Scientist: The target is a bacterial inosine/xanthosine triphosphatase: MKIALGSTSIDKANILKEILGEFFKDLEFQTYDVSSGITDQPLDEETTITGAINRAQTIRERNIKSDLFVGLEGGLSLIHNNYFLVCVVALINKKGDLFLGISSKLRLPKEVSEKIKKGERFGNVVREYQHKNKNDSVLYKFTECLINRKKLFSEAISNACAEYRNSSYF

The starting minibinder is: DKEFDKEAKKLFEKYRDIYKKNGGLSLKDASEFVKSLQKLLDKFGYGGSSLFFSDDDDPQVKLLKKYFPDEFSKVVTLMVKSLPN

Here is the predicted structure of the unmutated complex.
Amino acid sequence: MKIALGSTSIDKANILKEILGEFFKDLEFQTYDVSSGITDQPLDEETTITGAINRAQTIRERNIKSDLFVGLEGGLSLIHNNYFLVCVVALINKKGDLFLGISSKLRLPKEVSEKIKKGERFGNVVREYQHKNKNDSVLYKFTECLINRKKLFSEAISNACAEYRNSSYF
Amino acid sequence: DKEFDKEAKKLFEKYRDIYKKNGGLSLKDASEFVKSLQKLLDKFGYGGSSLFFSDDDDPQVKLLKKYFPDEFSKVVTLMVKSLPN
């Protein structure tokens, strides 16, 4: 089964490979350098979803021979005046049918959310916050969940695969 | 920062030279390359490189584009193939 991924992130590709290997056999992966067509730091869930879809659809529109076109996008969701981290996966088949997986959400610490509202970059803010609080082992472990997005992308991929396996009902 | 750039240059020039000599990377070379790159990123606090929403902000992606501008997708694909599930 040929998989075309609209990302050149090795970590995203490896997560996709691991989870798709649970649902499909004999996977062949190819990565593609494509734009999300959105802001590079999505601040709402709908923008994050659009970015994931755009990555997958852009590869499909190139007439590349593949069985599945995949986009992965991380972003933020503003809920009750707090930012939450979310990850989205879009799967598009040869016919153009769309399957969406959306992860659970992790609430950002207030200090982190305030800096993001000022335009600071997520990765830099979270890393700085973790370093500032390195002697608080509980808070340090929490910030690792924000840095390592494997859990959230794994959830999103699995949810999209469940739709794909049951496509006659969607 | 300056030490990261020095170590990254040394690592990437090694594998760029291998790529040029052999017309590509073997899966063994790709495996050693990605493991060394992951260790370098971890050493300087870039571990869990999915911290960045945009691929263009990712230090791993930036370095690969800099040293493999024409071969970028092929190298990434080989690195992914070389990793265990």

All structures and binding effects here come from computation, not measurement.

In the first trial, is Ser49Arg+Ser50Glu+Ser73Val predicted to bind better, worse or the same?

Colleague: Much worse. The binder's loop originally hydrogen-bonds to the target's Asp11 through Ser49 and to Arg149 through the Ser50 backbone, while Ser73 only grazes the surface. Bulkier residues may crowd that loop, but the variant has no reliable placement to examine.

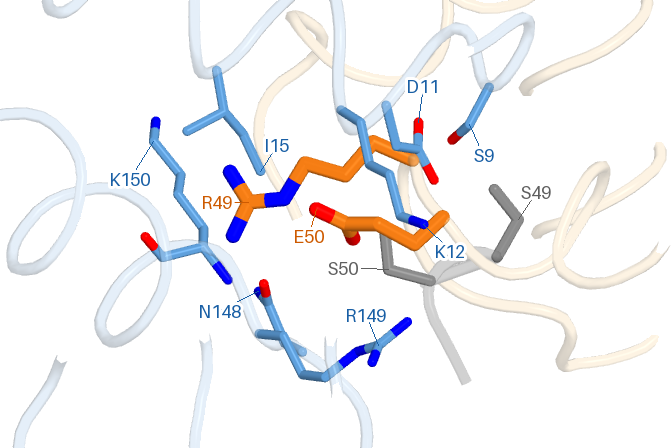
Ser49Arg+Ser50Glu overlaid on the earlier pose near target Asp11 and Arg149, with old side chains gray, new ones orange and target residues blue. In every panel, a dashed line is a polar contact in that particular model; a bond that most other predictions lack is treated as absent in the text.

Scientist: Does Phe53Leu+Asp58Tyr cost us any predicted binding?

Colleague: Yes, predicted binding drops. Phe53 lies against the target's Gly74, Leu76 and Phe122, and the smaller leucine keeps these but loses Pro42, Leu85 and Arg149. Tyr58 adds contact with the target's Ser9 and a hydrogen bond to Arg149, apparently too little to compensate.

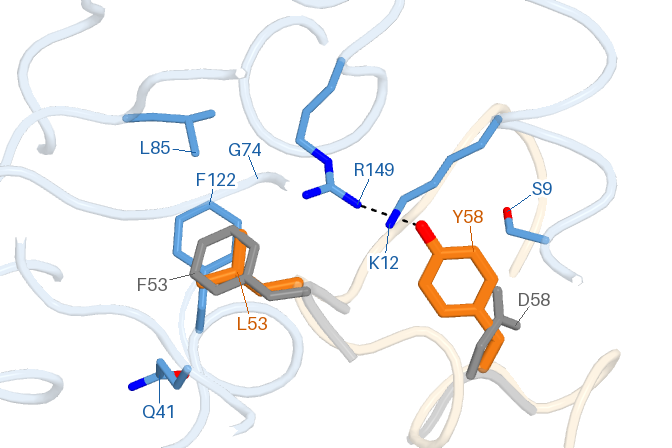
Phe53Leu+Asp58Tyr near target Ser9, Leu85, Phe122 and Arg149.

Scientist: Would Asp55Ser+Leu83Val hurt how the binder sticks?

Colleague: Yes, it's predicted to hurt badly. Asp55 forms salt bridges with the target's Lys12 and Arg55 and hydrogen bonds with Ser7 and Thr8. Short, neutral serine holds none of them. Val83 keeps leucine's contacts, so I suspect the missing carboxylate.

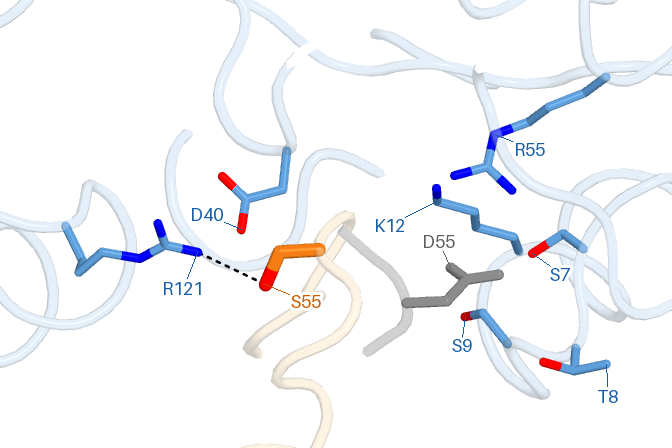
Asp55Ser near target Ser7, Thr8, Lys12 and Arg55.

Scientist: Does Ser73Asn+Leu83Asp retain less predicted affinity than the parent?

Colleague: Yes, less is predicted. Asn73 stays peripheral, and Asp83 actually adds a hydrogen bond to the target's Asn14. Elsewhere, the binder's Val34 leaves target Ile10 and Phe52 loses its bond to Arg149, though Leu51 gains contacts. No clear cause emerges.

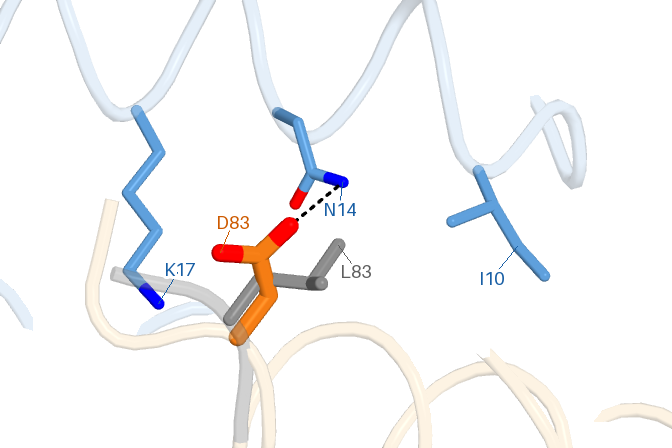
Leu83Asp near target Ile10, Asn14 and Lys17.

Scientist: What is the expected outcome of Ser50Gly+Lys81His?

Colleague: Improved binding is predicted, so this becomes the parent. The backbone hydrogen bond at position 50 switches from the target's Arg149 to Asp11, perhaps because glycine lets the loop bend more freely. In helix 4, Lys81 only skims the target, whereas histidine rests on its Phe29 and bonds to that backbone. Either could help.

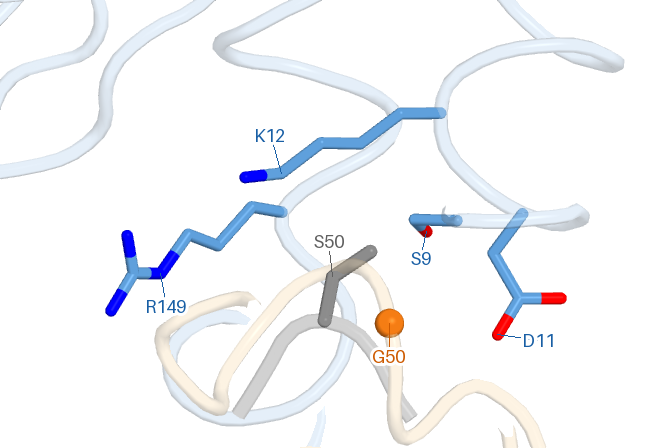
Ser50Gly near target Asp11 and Arg149.

Scientist: Is Gln60Tyr+Met79Asp+His81Phe predicted to bind more weakly than the parent, or more strongly?

Colleague: Far more weakly, most likely. Gln60 and Met79 both cover the target's Ile10, and aspartate would put a charge beside that hydrophobic side chain. Phe81 also lacks histidine's hydrogen-bonding groups. With no dependable pose, these remain guesses.

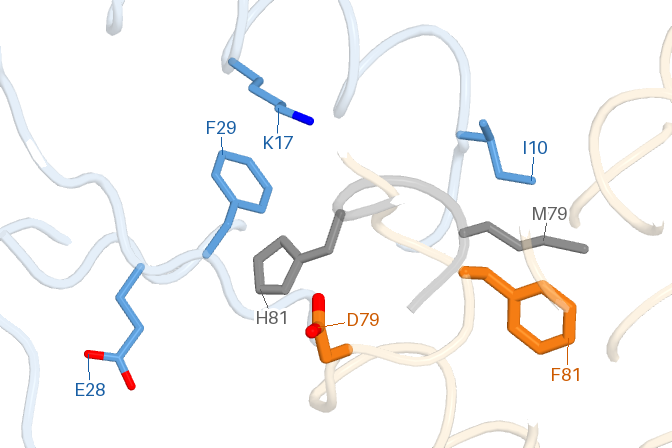
Met79Asp+His81Phe overlaid on the earlier pose near target Ile10 and Phe29.

Scientist: Is Ser49Tyr+Phe52Gly predicted to be better, worse or the same?

Colleague: Worse. Tyr49 lies against the target's Gly123 and Arg127, giving up serine's backbone bond to Asp11. Gly52 keeps its backbone bond to the target's Arg149 but has no side chain to cover Gly123 and Ile147. The binder's Gly45 and Gly50 lose hydrogen bonds too, suggesting a less secure loop.

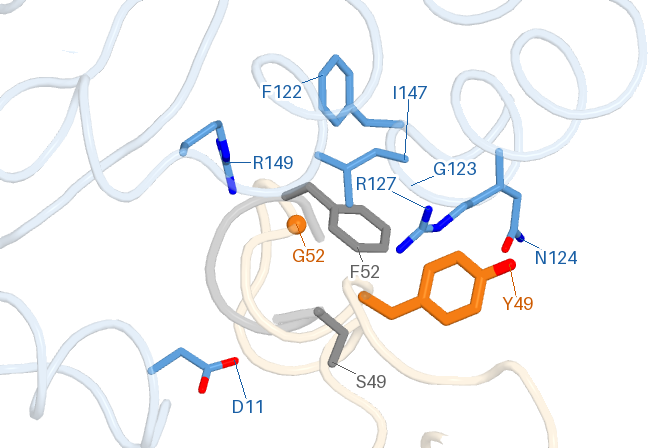
Ser49Tyr+Phe52Gly near target Asp11, Gly123, Arg127 and Ile147.

Scientist: Does Gln38Tyr+Phe52Tyr+Phe72Leu cost us anything?

Colleague: No, it's predicted to gain binding, and all three carry forward. Gln38 in helix 2 has no lasting contact, while tyrosine reaches the target's Asp11 and hydrogen-bonds to it. Tyr52 trades phenylalanine's contacts for a hydrogen bond to the target's Arg127, and Leu72 still meets Thr8 and Asp33. The new hydroxyls plausibly help, though neither is tested alone.

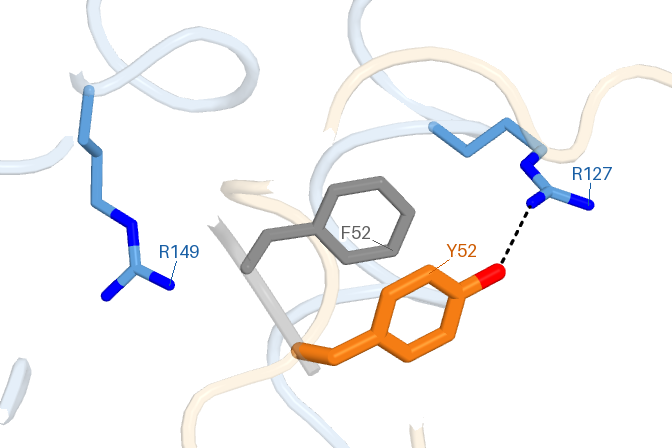
Phe52Tyr near target Arg127 and Arg149, with the old binder overlaid on the new pose.

Scientist: Would Gly50Met+Asp55Tyr hurt predicted binding?

Colleague: Yes, severely. In the parent, the Gly50 backbone bonds to the target's Ile147 and Arg149, and Asp55 pairs with Lys12 and Arg55. Added bulk and lost charge could each disrupt the loop, but the modelled arrangement is too uncertain to say which.

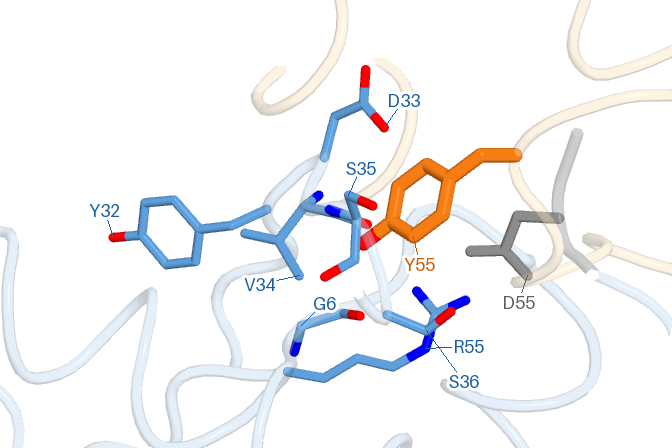
Asp55Tyr overlaid on the earlier pose near target Asp33 and Arg55.

Scientist: Is Val61Asn+Val80Ala expected to retain less affinity?

Colleague: No, predicted affinity is about the same, and the parent stays. Position 61, in helix 3, swaps contact with the target's Ser9 for a hydrogen bond to Thr8. Ala80 exchanges target Ile10 for Phe29, keeping Ala13 and the backbone bond to Lys17. These look like even trades.

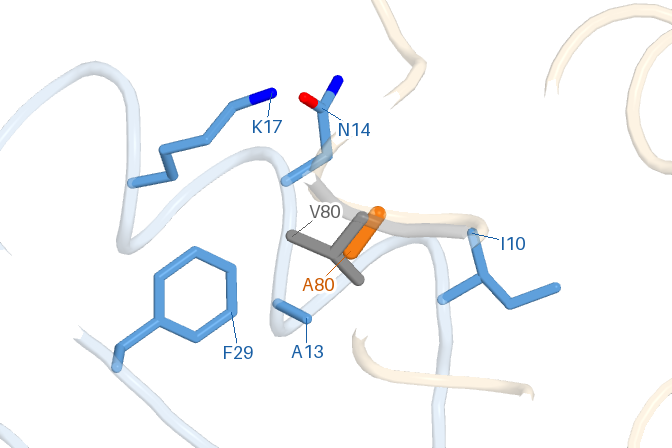
Val80Ala near target Ile10, Ala13, Lys17 and Phe29.

Scientist: What should we expect from Ser49Thr+Leu72Phe+Pro84Ser?

Colleague: Greatly diminished binding is predicted. Thr49 and Phe72 touch the same target residues as their predecessors, and Ser84 adds a hydrogen bond to the target's Lys17. The binder's Val61 and Ser73 lose contacts, but that hardly explains so large a drop.

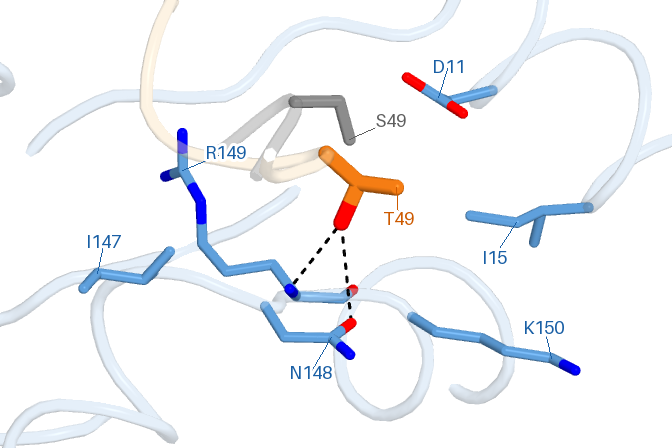
Ser49Thr near target Asp11, Ile15 and Arg149.

Scientist: Is Tyr52Met+His81Lys expected to bind more weakly or more strongly?

Colleague: More strongly, most likely, making it the new parent. Methionine gives up tyrosine's hydrogen bond and lies against the target's Arg127 and Ile147, where a flexible hydrophobic chain may fit well. The binder's Gly50 regains its bond to Asp11, and Leu51 pairs backbone to backbone with target Arg149. Position 81 makes little contact before or after, so I lean toward the loop as the explanation.

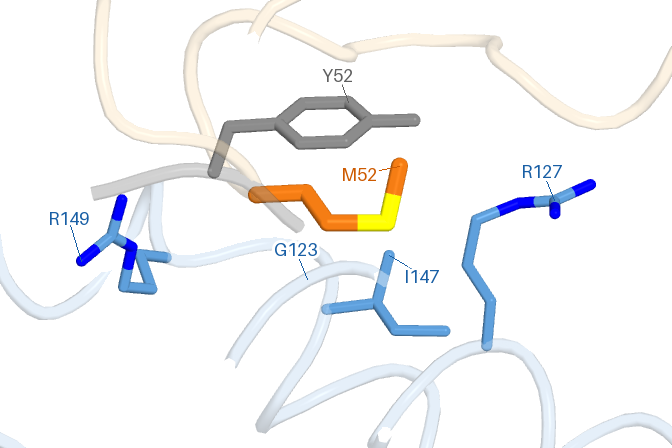
Tyr52Met near target Arg127 and Ile147, with the old binder overlaid on the new pose.

Scientist: Does Tyr46Ser+Asp55Ser+Val61Ser come out better, worse or the same?

Colleague: Much worse in the prediction. Tyr46 no longer covers the target's Arg127 once it becomes serine, Ser55 cannot form the salt bridges, and Ser61 only brushes target Ser9. The binder shifts and loses backbone bonds to Asp11 and Arg149. Shrinking three contact residues together probably removes too much support.

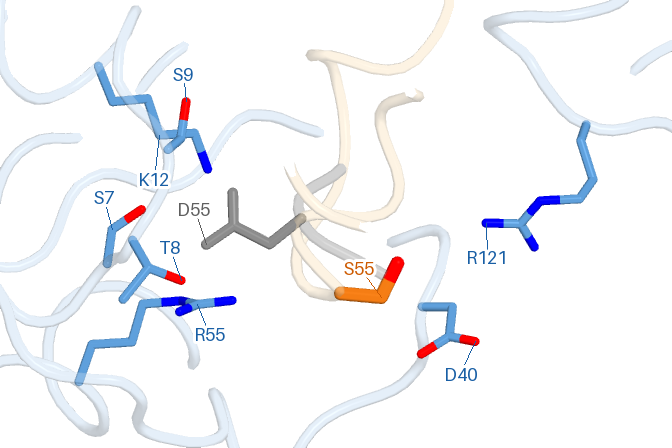
Asp55Ser near target Ser7, Lys12 and Arg55.

Scientist: Is there a predicted cost to Gly50Arg+Lys65Glu?

Colleague: Yes, a large one. Arg50 touches the target's Ile147 but loses glycine's backbone bond to Asp11. Lys65 forms a salt bridge with the target's Asp33, whereas glutamate puts two negative charges together. Both could contribute, and the binder changes position.

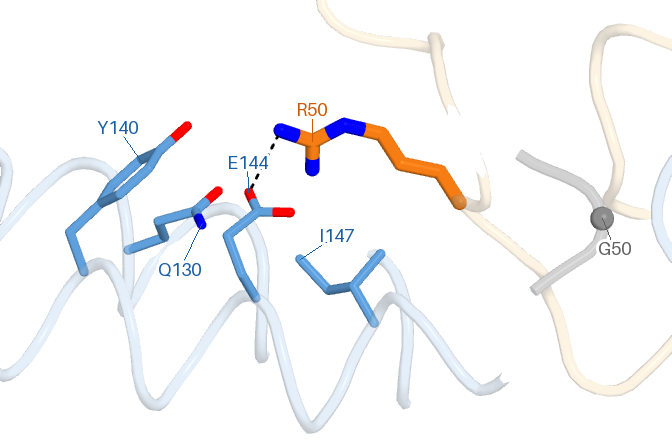
Gly50Arg near target Glu144 and Ile147, with the old binder overlaid on the new pose.

Scientist: Would Tyr46Lys+Lys65Asn hurt how it sticks?

Colleague: Yes, it's expected to hurt a lot. Lys46 loses tyrosine's contact with the target's Arg127, which may repel it. Neutral Asn65 loses the bridge to target Asp33. The pose moves, and the binder's Gly45, Ser49 and Gly50 lose backbone hydrogen bonds.

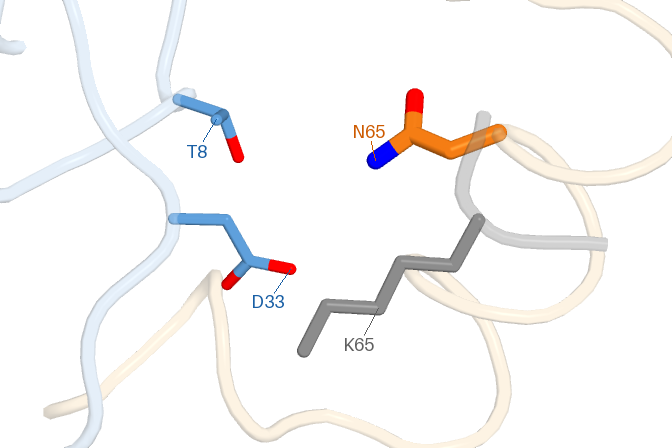
Lys65Asn near target Thr8 and Asp33.

Scientist: Does Leu72His+Val76Asn hold less computed affinity than the parent?

Colleague: No, the predictions are about level, so we keep the parent. His72 leaves the target's Thr8 but hydrogen-bonds to Asp33. Asn76 keeps valine's contact with target Thr8 and bonds to Thr31. This polar patch seems to accept hydrogen bonds in place of hydrophobic contact.

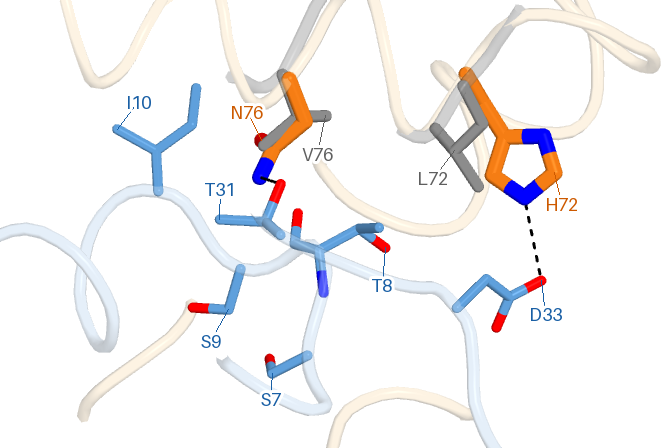
Leu72His+Val76Asn near target Thr8, Thr31 and Asp33.

Scientist: What is the likely outcome of Asp55Asn+Ser73Asp?

Colleague: Much weaker binding is predicted. Asparagine resembles aspartate in shape but is neutral, and it only grazes the target's Ser7, Lys12 and Arg55, suggesting that the charge matters. Asp73 also trades serine's hydrogen bonds with target Thr31 for one to the Asp33 backbone, so the blame may be shared.

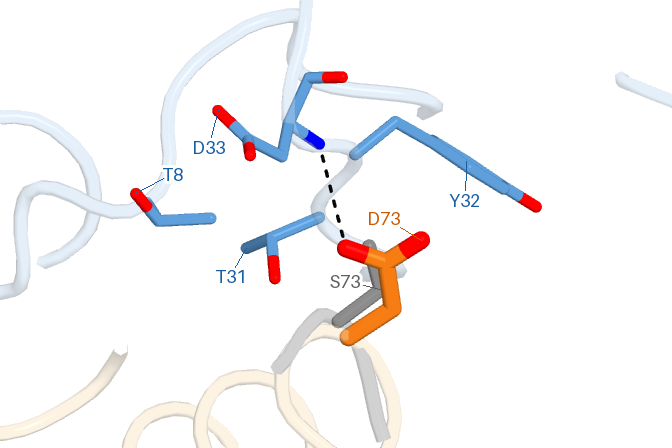
Ser73Asp near target Thr31, Tyr32 and Asp33.

Scientist: Is Ser54Tyr+Val76Tyr predicted to bind more weakly or more strongly?

Colleague: Far more weakly, most likely. Ser54 makes little contact, while tyrosine reaches the target's Gln41, Pro42, Gly75 and Phe122. Tyr76 leaves target Thr31 and lies against Thr8 and Ser9. Meanwhile the binder's Asp55 loses its bond to Ser7, and Leu51 its backbone pairing with Arg149. The rings may gain contact by displacing better interactions.

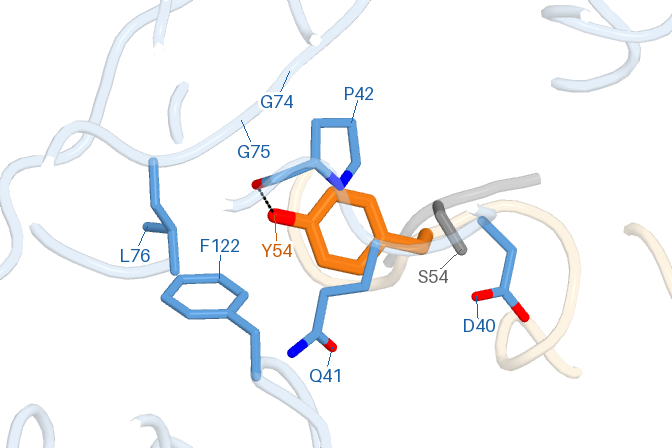
Ser54Tyr near target Gln41, Pro42, Gly75 and Phe122.

Scientist: Which design is best overall?

Colleague: The current parent, predicted to bind far better than the start, with a confidently modelled interface. Its net replacements are Gln38Tyr+Ser50Gly+Phe52Met+Phe72Leu.

Its sequence is: DKEFDKEAKKLFEKYRDIYKKNGGLSLKDASEFVKSLYKLLDKFGYGGSGLMFSDDDDPQVKLLKKYFPDELSKVVTLMVKSLPN

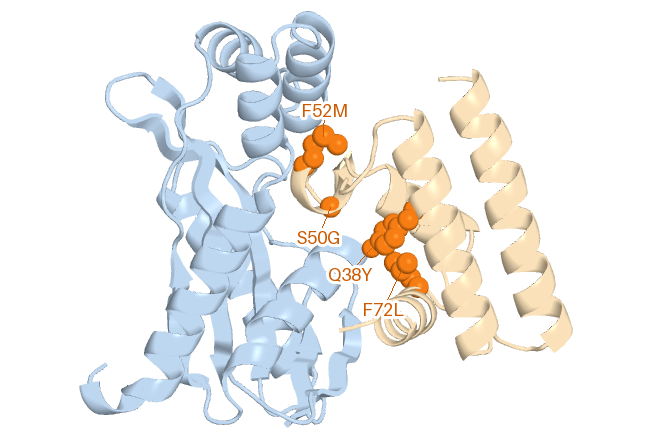
The final complex, with the target pale blue, the binder pale orange and side chains that differ from the start as orange spheres.

Scientist: What does this target want from a binder?

Colleague: The predictions favor complementary charges: Asp55 facing the target's Lys12 and Arg55, and Lys65 facing its Asp33. In the binder's loop, they favor small Ser49 and Gly50, whose backbones bond to target Asp11, and Leu51 paired with Arg149. Larger side chains belong at Tyr46, Met52 and Phe53, around the target's Arg127, Ile147 and Gly123. From the helices, Tyr38 offers target Asp11 a hydrogen bond, while Val34, Gln60, Leu64, Met79 and Val80 surround Ile10. Binder positions 61, 72 and 76 tolerate modest polar residues that hydrogen-bond.

The predictions disfavor removing the charge at 55 or 65, enlarging 49 or 50, losing the ring at 46 or 53, placing a charge at 79, and adding rings at 54 and 76 together. Every trial combines replacements, so each preference is an inference, best supported at Asp55, where every variant lacking it is predicted to bind far worse.